# Side-chain replacements in a minibinder against the thioesterase PaaI

A tyrosine at the end of a strand is the landmark of this site on the acyl-coenzyme A thioesterase PaaI from Pseudomonadota. Near it, a glycine-rich loop runs into a helix bearing two adjacent threonines.

Target sequence: MASETHYGEGGDVFERIQAMMKWTPQGRALGFEVTKLEGNHVWGRAPYKPELVGDPETGVIAGGVITTFLDQLCGMAAVLAMKEPSMVATIDIRIDYMRGATPGRDVLAEAHCYKIGRNVAFVRAVAFEDDAGNPIAHATATFMVNATRKFGANLTEKKS

Starting binder, 87 residues: SNYVRLSRITLRAPPSQLPELKQEGAWAVNVHMLTYDLRLVEKRQDGDTAYYWAIDPEGDRFLIRAVLYERDGHVVIDVDLFQKIPN

In silico complex, binder last:
Amino acid sequence: MASETHYGEGGDVFERIQAMMKWTPQGRALGFEVTKLEGNHVWGRAPYKPELVGDPETGVIAGGVITTFLDQLCGMAAVLAMKEPSMVATIDIRIDYMRGATPGRDVLAEAHCYKIGRNVAFVRAVAFEDDAGNPIAHATATFMVNATRKFGANLTEKKS
Amino acid sequence: SNYVRLSRITLRAPPSQLPELKQEGAWAVNVHMLTYDLRLVEKRQDGDTAYYWAIDPEGDRFLIRAVLYERDGHVVIDVDLFQKIPN
Repeated sequence: MASETHYGEGGDVFERIQAMMKWTPQGRALGFEVTKLEGNHVWGRAPYKPELVGDPETGVIAGGVITTFLDQLCGMAAVLAMKEPSMVATIDIRIDYMRGATPGRDVLAEAHCYKIGRNVAFVRAVAFEDDAGNPIAHATATFMVNATRKFGANLTEKKS
Repeated sequence: SNYVRLSRITLRAPPSQLPELKQEGAWAVNVHMLTYDLRLVEKRQDGDTAYYWAIDPEGDRFLIRAVLYERDGHVVIDVDLFQKIPN
């Protein structure tokens, strides 16, 4: 085995990444699952949920939660690639939609971290229904990793 | 300015997918809200720009700004998350 990004103690890497996916409020609420790991690649599923309600100011919820799913799955890919897994934060994610998702169908995706430096991970993903060769969307993203600052925390601010 | 940008979600689609893109834009706002455990305080719409002022459990203030525009034959929504910097 040439290299492996597993750093969990006493557990399967898959079980750990799955637990992290299900730990997030959005992963629990939307039912996101990790379905497969291979190297620095993560596969997942966002089950179709017709009862979802979106932000009322922009309209009624559709069956697609692709943005949330891709952000979460890409984050899991960044975690998978870290030597010492820790929390990550989205710096930027760009999602290019090719076609609409089919109501009633689960959305599948594959994400992989193709470069990881000391503080930034670079991730690509594709979302699809049946075949990655016929994608719904592609994503490119960057994540803050190994930072001393957590999600918006004011670690460097001073009270005055 | 009083705000620093923490994160950006950019959504891009062909114009024929505009209704779906708007739904994904609403989800992008929710992604920011859930990631930072935010509660909405005030929302305003100004044309193709929406502003969402929010607060986290510690009382820190945030702004989510969603901007819809066209570029290179596509429709785009940028959904930025800003944190207010104390004076």

The binder's first strand pairs with the target strand spanning Thr90 to Tyr97, while its first helix lies across target Gly64, Thr67, Thr68 and Tyr97. All structures are computed, and every change in binding is a model's prediction rather than a measurement. Each variant is compared with the parent, the best design up to that point.

## 1. L11Y

L11Y, in the binder's first strand, is predicted to be very damaging. Leucine rests against target Thr67, Ile95 and Tyr97. Tyrosine keeps the first two and adds a hydrogen bond to Thr67, but loses Tyr97. The binder shifts, separating its Leu21 from target Tyr97 and its Val31 from target Thr68. The ring is probably too bulky for this space.

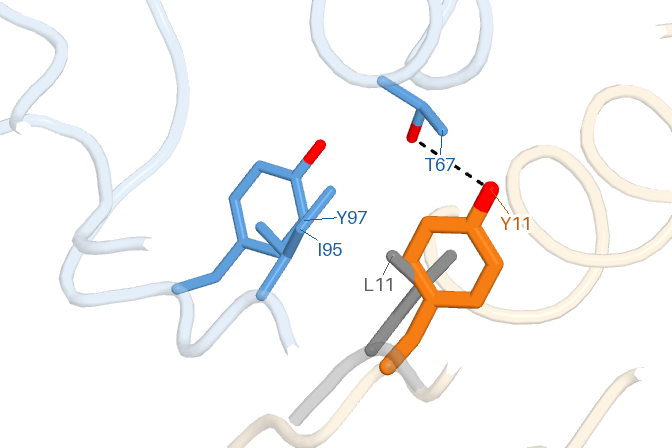
L11Y, with the old side chain in gray, the new one in orange, and target Thr67, Ile95 and Tyr97 in blue. Throughout, dashed lines are the polar contacts of just the one model drawn; some don't hold up in repeat predictions, and the text doesn't count them.

## 2. Y36V

The Y36V variant ranks worse than the parent. Tyr36, on the binder's first helix, lies against target Phe151 and Gly152, whereas valine finds no lasting partner. The shorter side chain apparently cannot reach this outlying patch, and the starting design remains the parent.

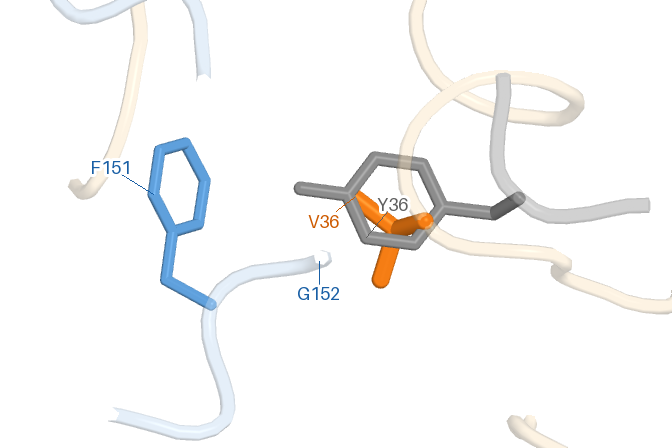
Y36V with target Phe151 and Gly152.

## 3. V31L

V31L, on the same helix, is expected to help and is carried forward. Valine touches target Thr68, and leucine extends that contact to Asp71. The binder settles differently, and its Tyr36 leaves target Phe151. Leucine's extra reach plausibly fills the gap between the binder and target helices more completely.

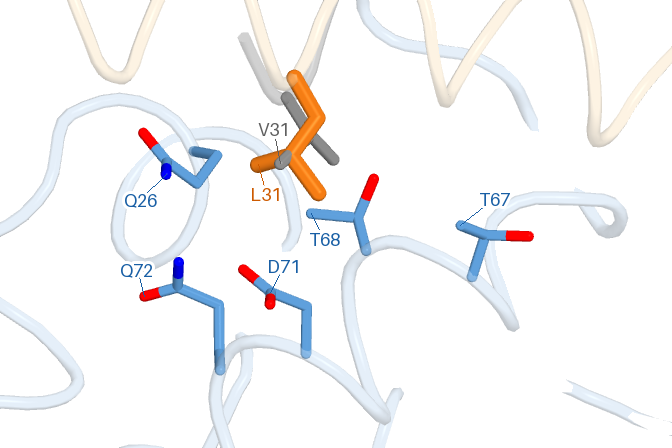
V31L with target Gln26, Thr67, Thr68, Asp71 and Gln72.

## 4. Q23V

Q23V is predicted to be tolerated, with no gain over the parent, so glutamine stays. In the binder's first helix, Gln23 leans on target Ile61. Valine gives up that contact and the binder moves, which suggests that this side-chain contact contributes little.

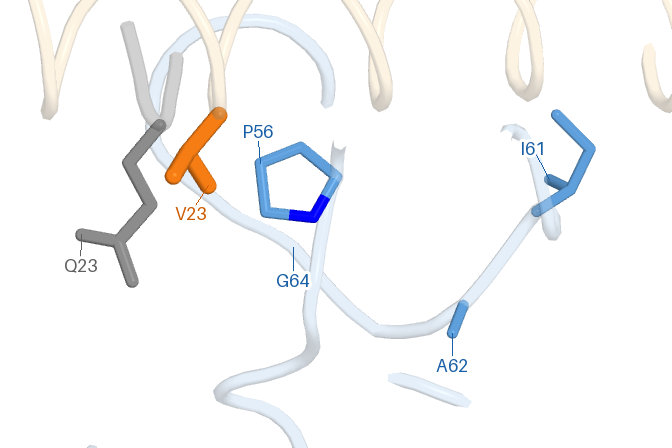
Q23V near target Pro56, Ile61, Ala62 and Gly64.

## 5. L11M

The L11M variant ranks level with the parent and is not adopted. In this parent, binder Leu11 touches target Ile95 and Tyr97. Methionine trades Ile95 for target Thr67 while holding on to Tyr97. A flexible, nonpolar chain seems able to fit where the rigid tyrosine ring does not.

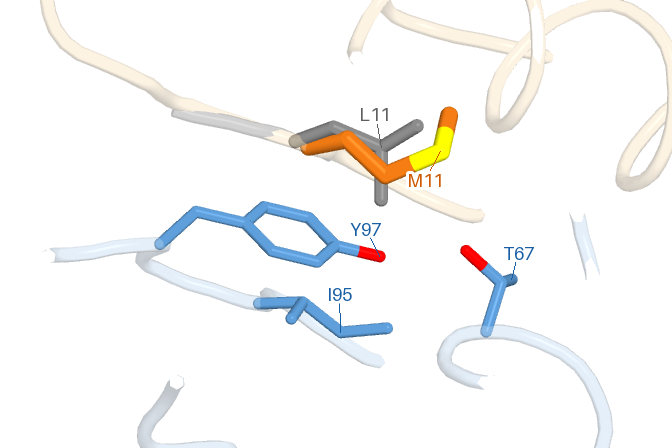
L11M among target Thr67, Ile95 and Tyr97.

## 6. T10N

T10N, in the binder's pairing strand, is expected to make little difference, and the parent stands. Threonine and asparagine both form backbone hydrogen bonds with target Ile93 and Ile95, and both lie against target Arg94. Strand pairing uses main-chain atoms, which probably explains why either small polar residue serves.

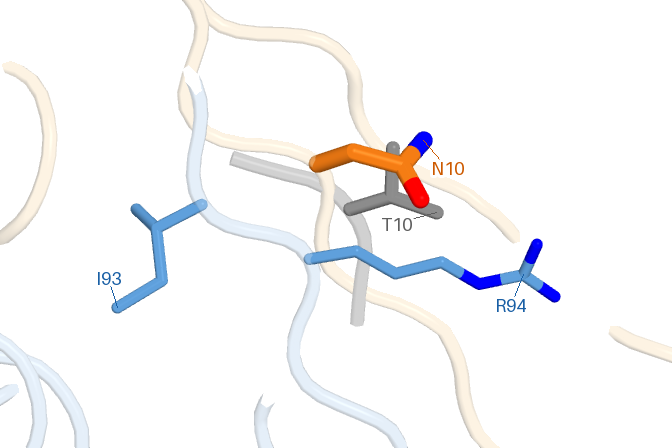
T10N beside target Ile93 and Arg94.

## 7. Q17L

Q17L is predicted to be advantageous and joins V31L in the parent. This binder loop position sits against target Arg99 before and after the replacement, so the contacts alone do not explain the gain. One possibility is that leucine suits the hydrocarbon stretch of the arginine side chain better than a polar amide does.

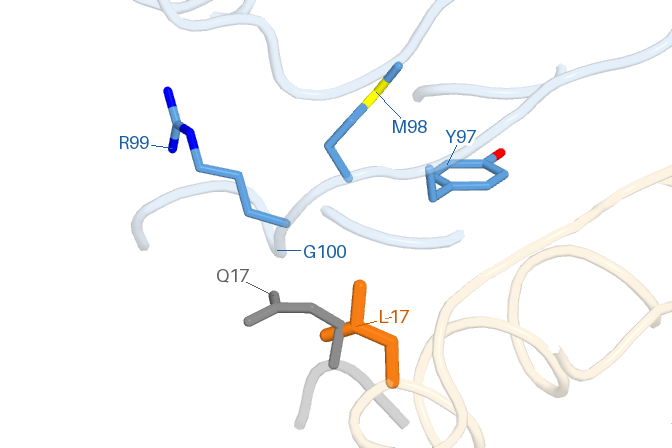
Q17L with target Tyr97, Met98, Arg99 and Gly100.

## 8. E24G

E24G, in the binder's first helix, is expected to hurt. Glutamate hydrogen-bonds to the backbone of target Gly64 and Thr67 and to the side chains of target Thr67 and Tyr97. Glycine makes none of these bonds and only grazes target Ala62.

The binder repositions, picking up contacts with target Val60 and Gly54, but its Leu31 leaves target Thr68 and Asp71, and its Ser7 loses a hydrogen bond to target Thr90. The carboxylate appears to anchor the helix, and it is retained.

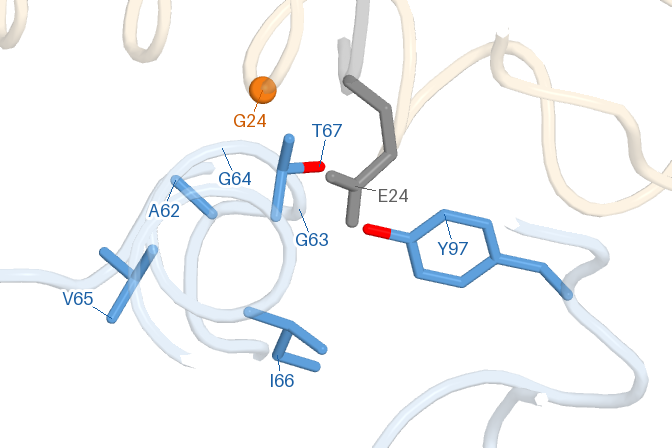
E24G with the target segment from Ala62 to Thr67, and target Tyr97.

## 9. I85R

The I85R variant ranks about the same as the parent and is set aside. Neither isoleucine nor arginine keeps a contact with the target from this loop near the binder's C-terminus. Although the binder's placement changes, the added charge finds no stable partner across the interface.

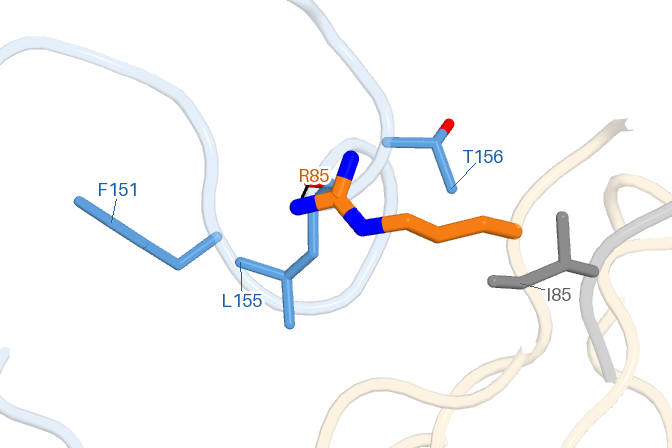
I85R with target Phe151, Leu155 and Thr156.

## 10. L11F

L11F is predicted to be damaging, so leucine stays. Phenylalanine touches target Thr67 and Ile95 but, like tyrosine, loses target Tyr97. Binder Arg12 also loses its salt bridge to target Asp96, and binder Glu24 loses its contact with target Gly64 and its hydrogen bond to the Thr67 backbone.

New interactions, including a salt bridge from binder Arg5 to target Asp92, do not compensate. Since phenylalanine has no hydroxyl, the ring itself is the likely problem in both aromatic variants.

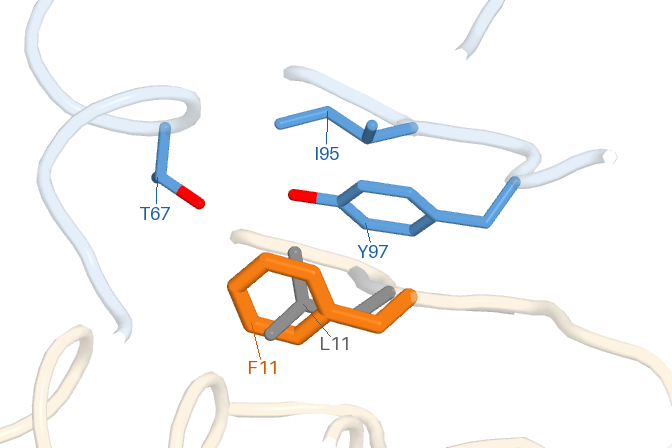
L11F among target Thr67, Ile95 and Tyr97.

## 11. E24R

With E24R, the design ranks far worse than the parent. Arginine still lies against target Gly63 and Tyr97, but all the glutamate's hydrogen bonds disappear and the binder shifts. Backbone NH groups near the start of a helix, as on the target here, generally favor a negatively charged acceptor. Arginine is a large, positive donor, so it probably adds a mismatch to the loss already seen with glycine. New contacts from binder Arg5 and Trp27 do not make up for it.

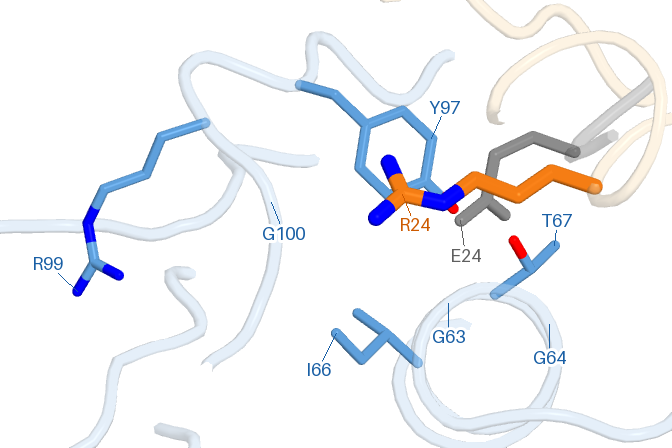
E24R with target Gly63, Gly64, Ile66, Thr67 and Tyr97.

## 12. I85W

I85W is predicted to be tolerated but brings no benefit, leaving the parent unchanged. Like isoleucine, tryptophan makes no persistent contact with the target from this binder loop, so its larger surface seems to go unused.

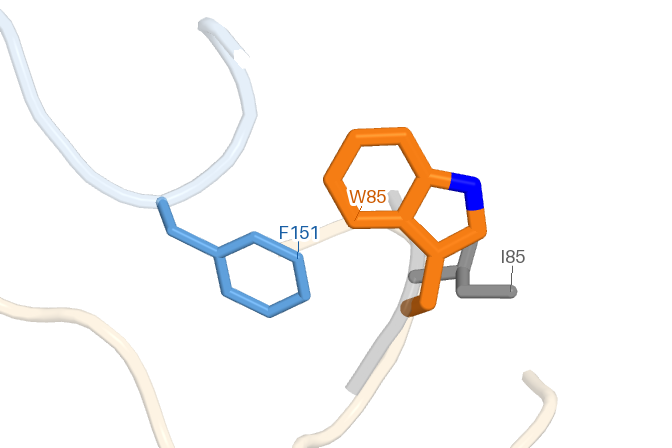
I85W with target Phe151.

## 13. W27G

The W27G variant ranks better and becomes the parent. In the previous parent, Trp27 on the binder's first helix rests on target Gly64, whereas glycine only brushes target Gly63, Gly64 and Thr68.

The binder shifts, and the gains appear at other positions. Its Gln23 forms a backbone hydrogen bond with target Gly64, and its Leu11 regains target Thr67. Binder Glu24 exchanges a bond to the backbone of target Gly64 for one to that of Ile66. Glycine usually destabilizes a helix, but here removing the bulky indole may let the helix sit more snugly against the target loop.

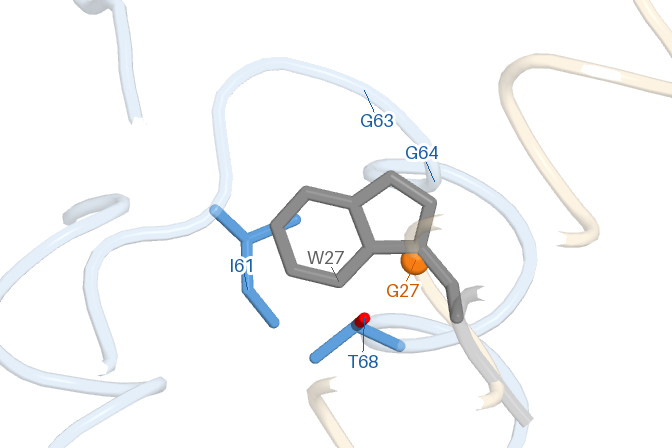
W27G with target Ile61, Gly63, Gly64 and Thr68.

## 14. I85W

I85W, now on the parent carrying Gly27, is expected neither to help nor to hurt, and is not kept. Binder position 85 again holds no lasting target contact with either side chain. Binder Tyr36 picks up target Leu155, without evident benefit.

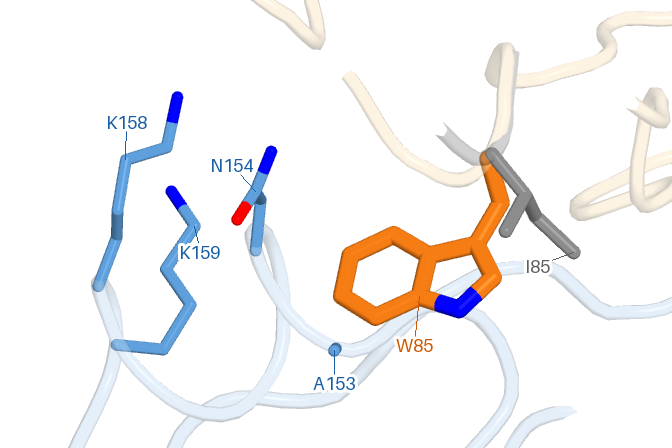
I85W with target Ala153, Asn154, Lys158 and Lys159.

## 15. E58D

The E58D variant ranks on a par with the parent, which is retained. The replacement shortens an acidic side chain in a binder loop while preserving its charge. Neither version engages the target consistently, in keeping with the neutral result.

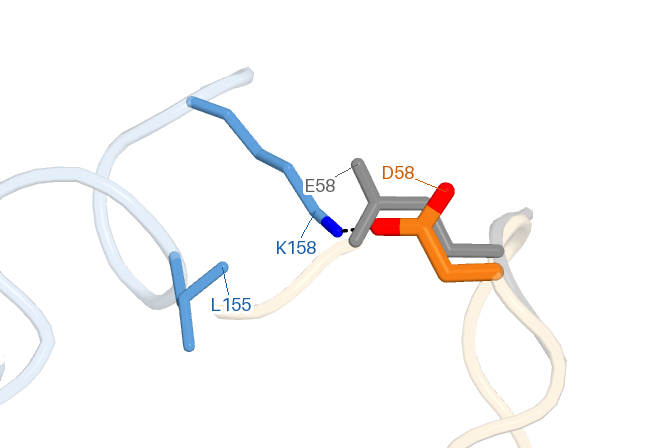
E58D with target Leu155 and Lys158.

## What this target wants from a binder

The best design is Q17L+W27G+V31L. It ranks far better than the start, and its interface is predicted with confidence.

Final sequence: SNYVRLSRITLRAPPSLLPELKQEGAGAVNLHMLTYDLRLVEKRQDGDTAYYWAIDPEGDRFLIRAVLYERDGHVVIDVDLFQKIPN

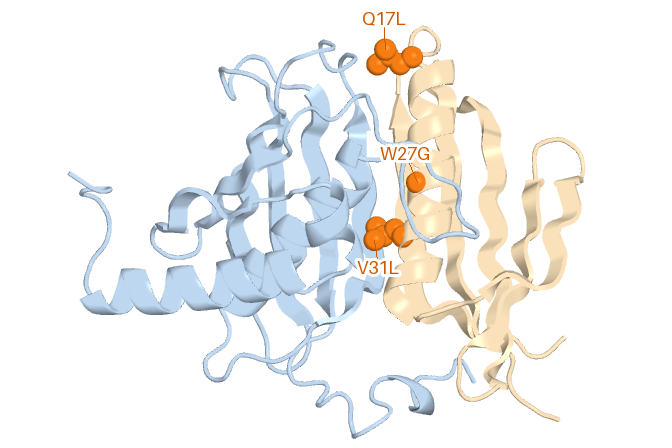
The final complex, with the target in pale blue, the binder in pale orange, and the side chains that differ from the start (Q17L+W27G+V31L) as orange spheres.

The predictions favor a binder strand whose positions 8, 10 and 12 pair through the backbone with target Ile91, Ile93, Ile95 and Tyr97, with binder Arg12 adding a salt bridge to target Asp96. Binder position 10 accepts threonine or asparagine. Position 11 does best with a nonpolar, non-aromatic side chain that reaches target Tyr97: leucine or methionine, avoiding phenylalanine and tyrosine.

On the binder helix, they favor glutamate at 24, hydrogen-bonded to target Thr67, Tyr97 and the nearby backbone. Removing that side chain is expected to hurt, and substituting arginine to hurt severely. Glycine is preferred to tryptophan at binder position 27, facing the glycine-rich loop, and leucine to valine at 31, facing target Thr68 and Asp71. In the preceding binder loop, leucine is preferred to glutamine at 17, beside target Arg99.

Binder Tyr36 deserves caution: valine there ranks worse in the starting design, although the tyrosine has no stable contact in the final complex. The replacements tried at binder positions 23, 58 and 85 leave predicted binding essentially unchanged.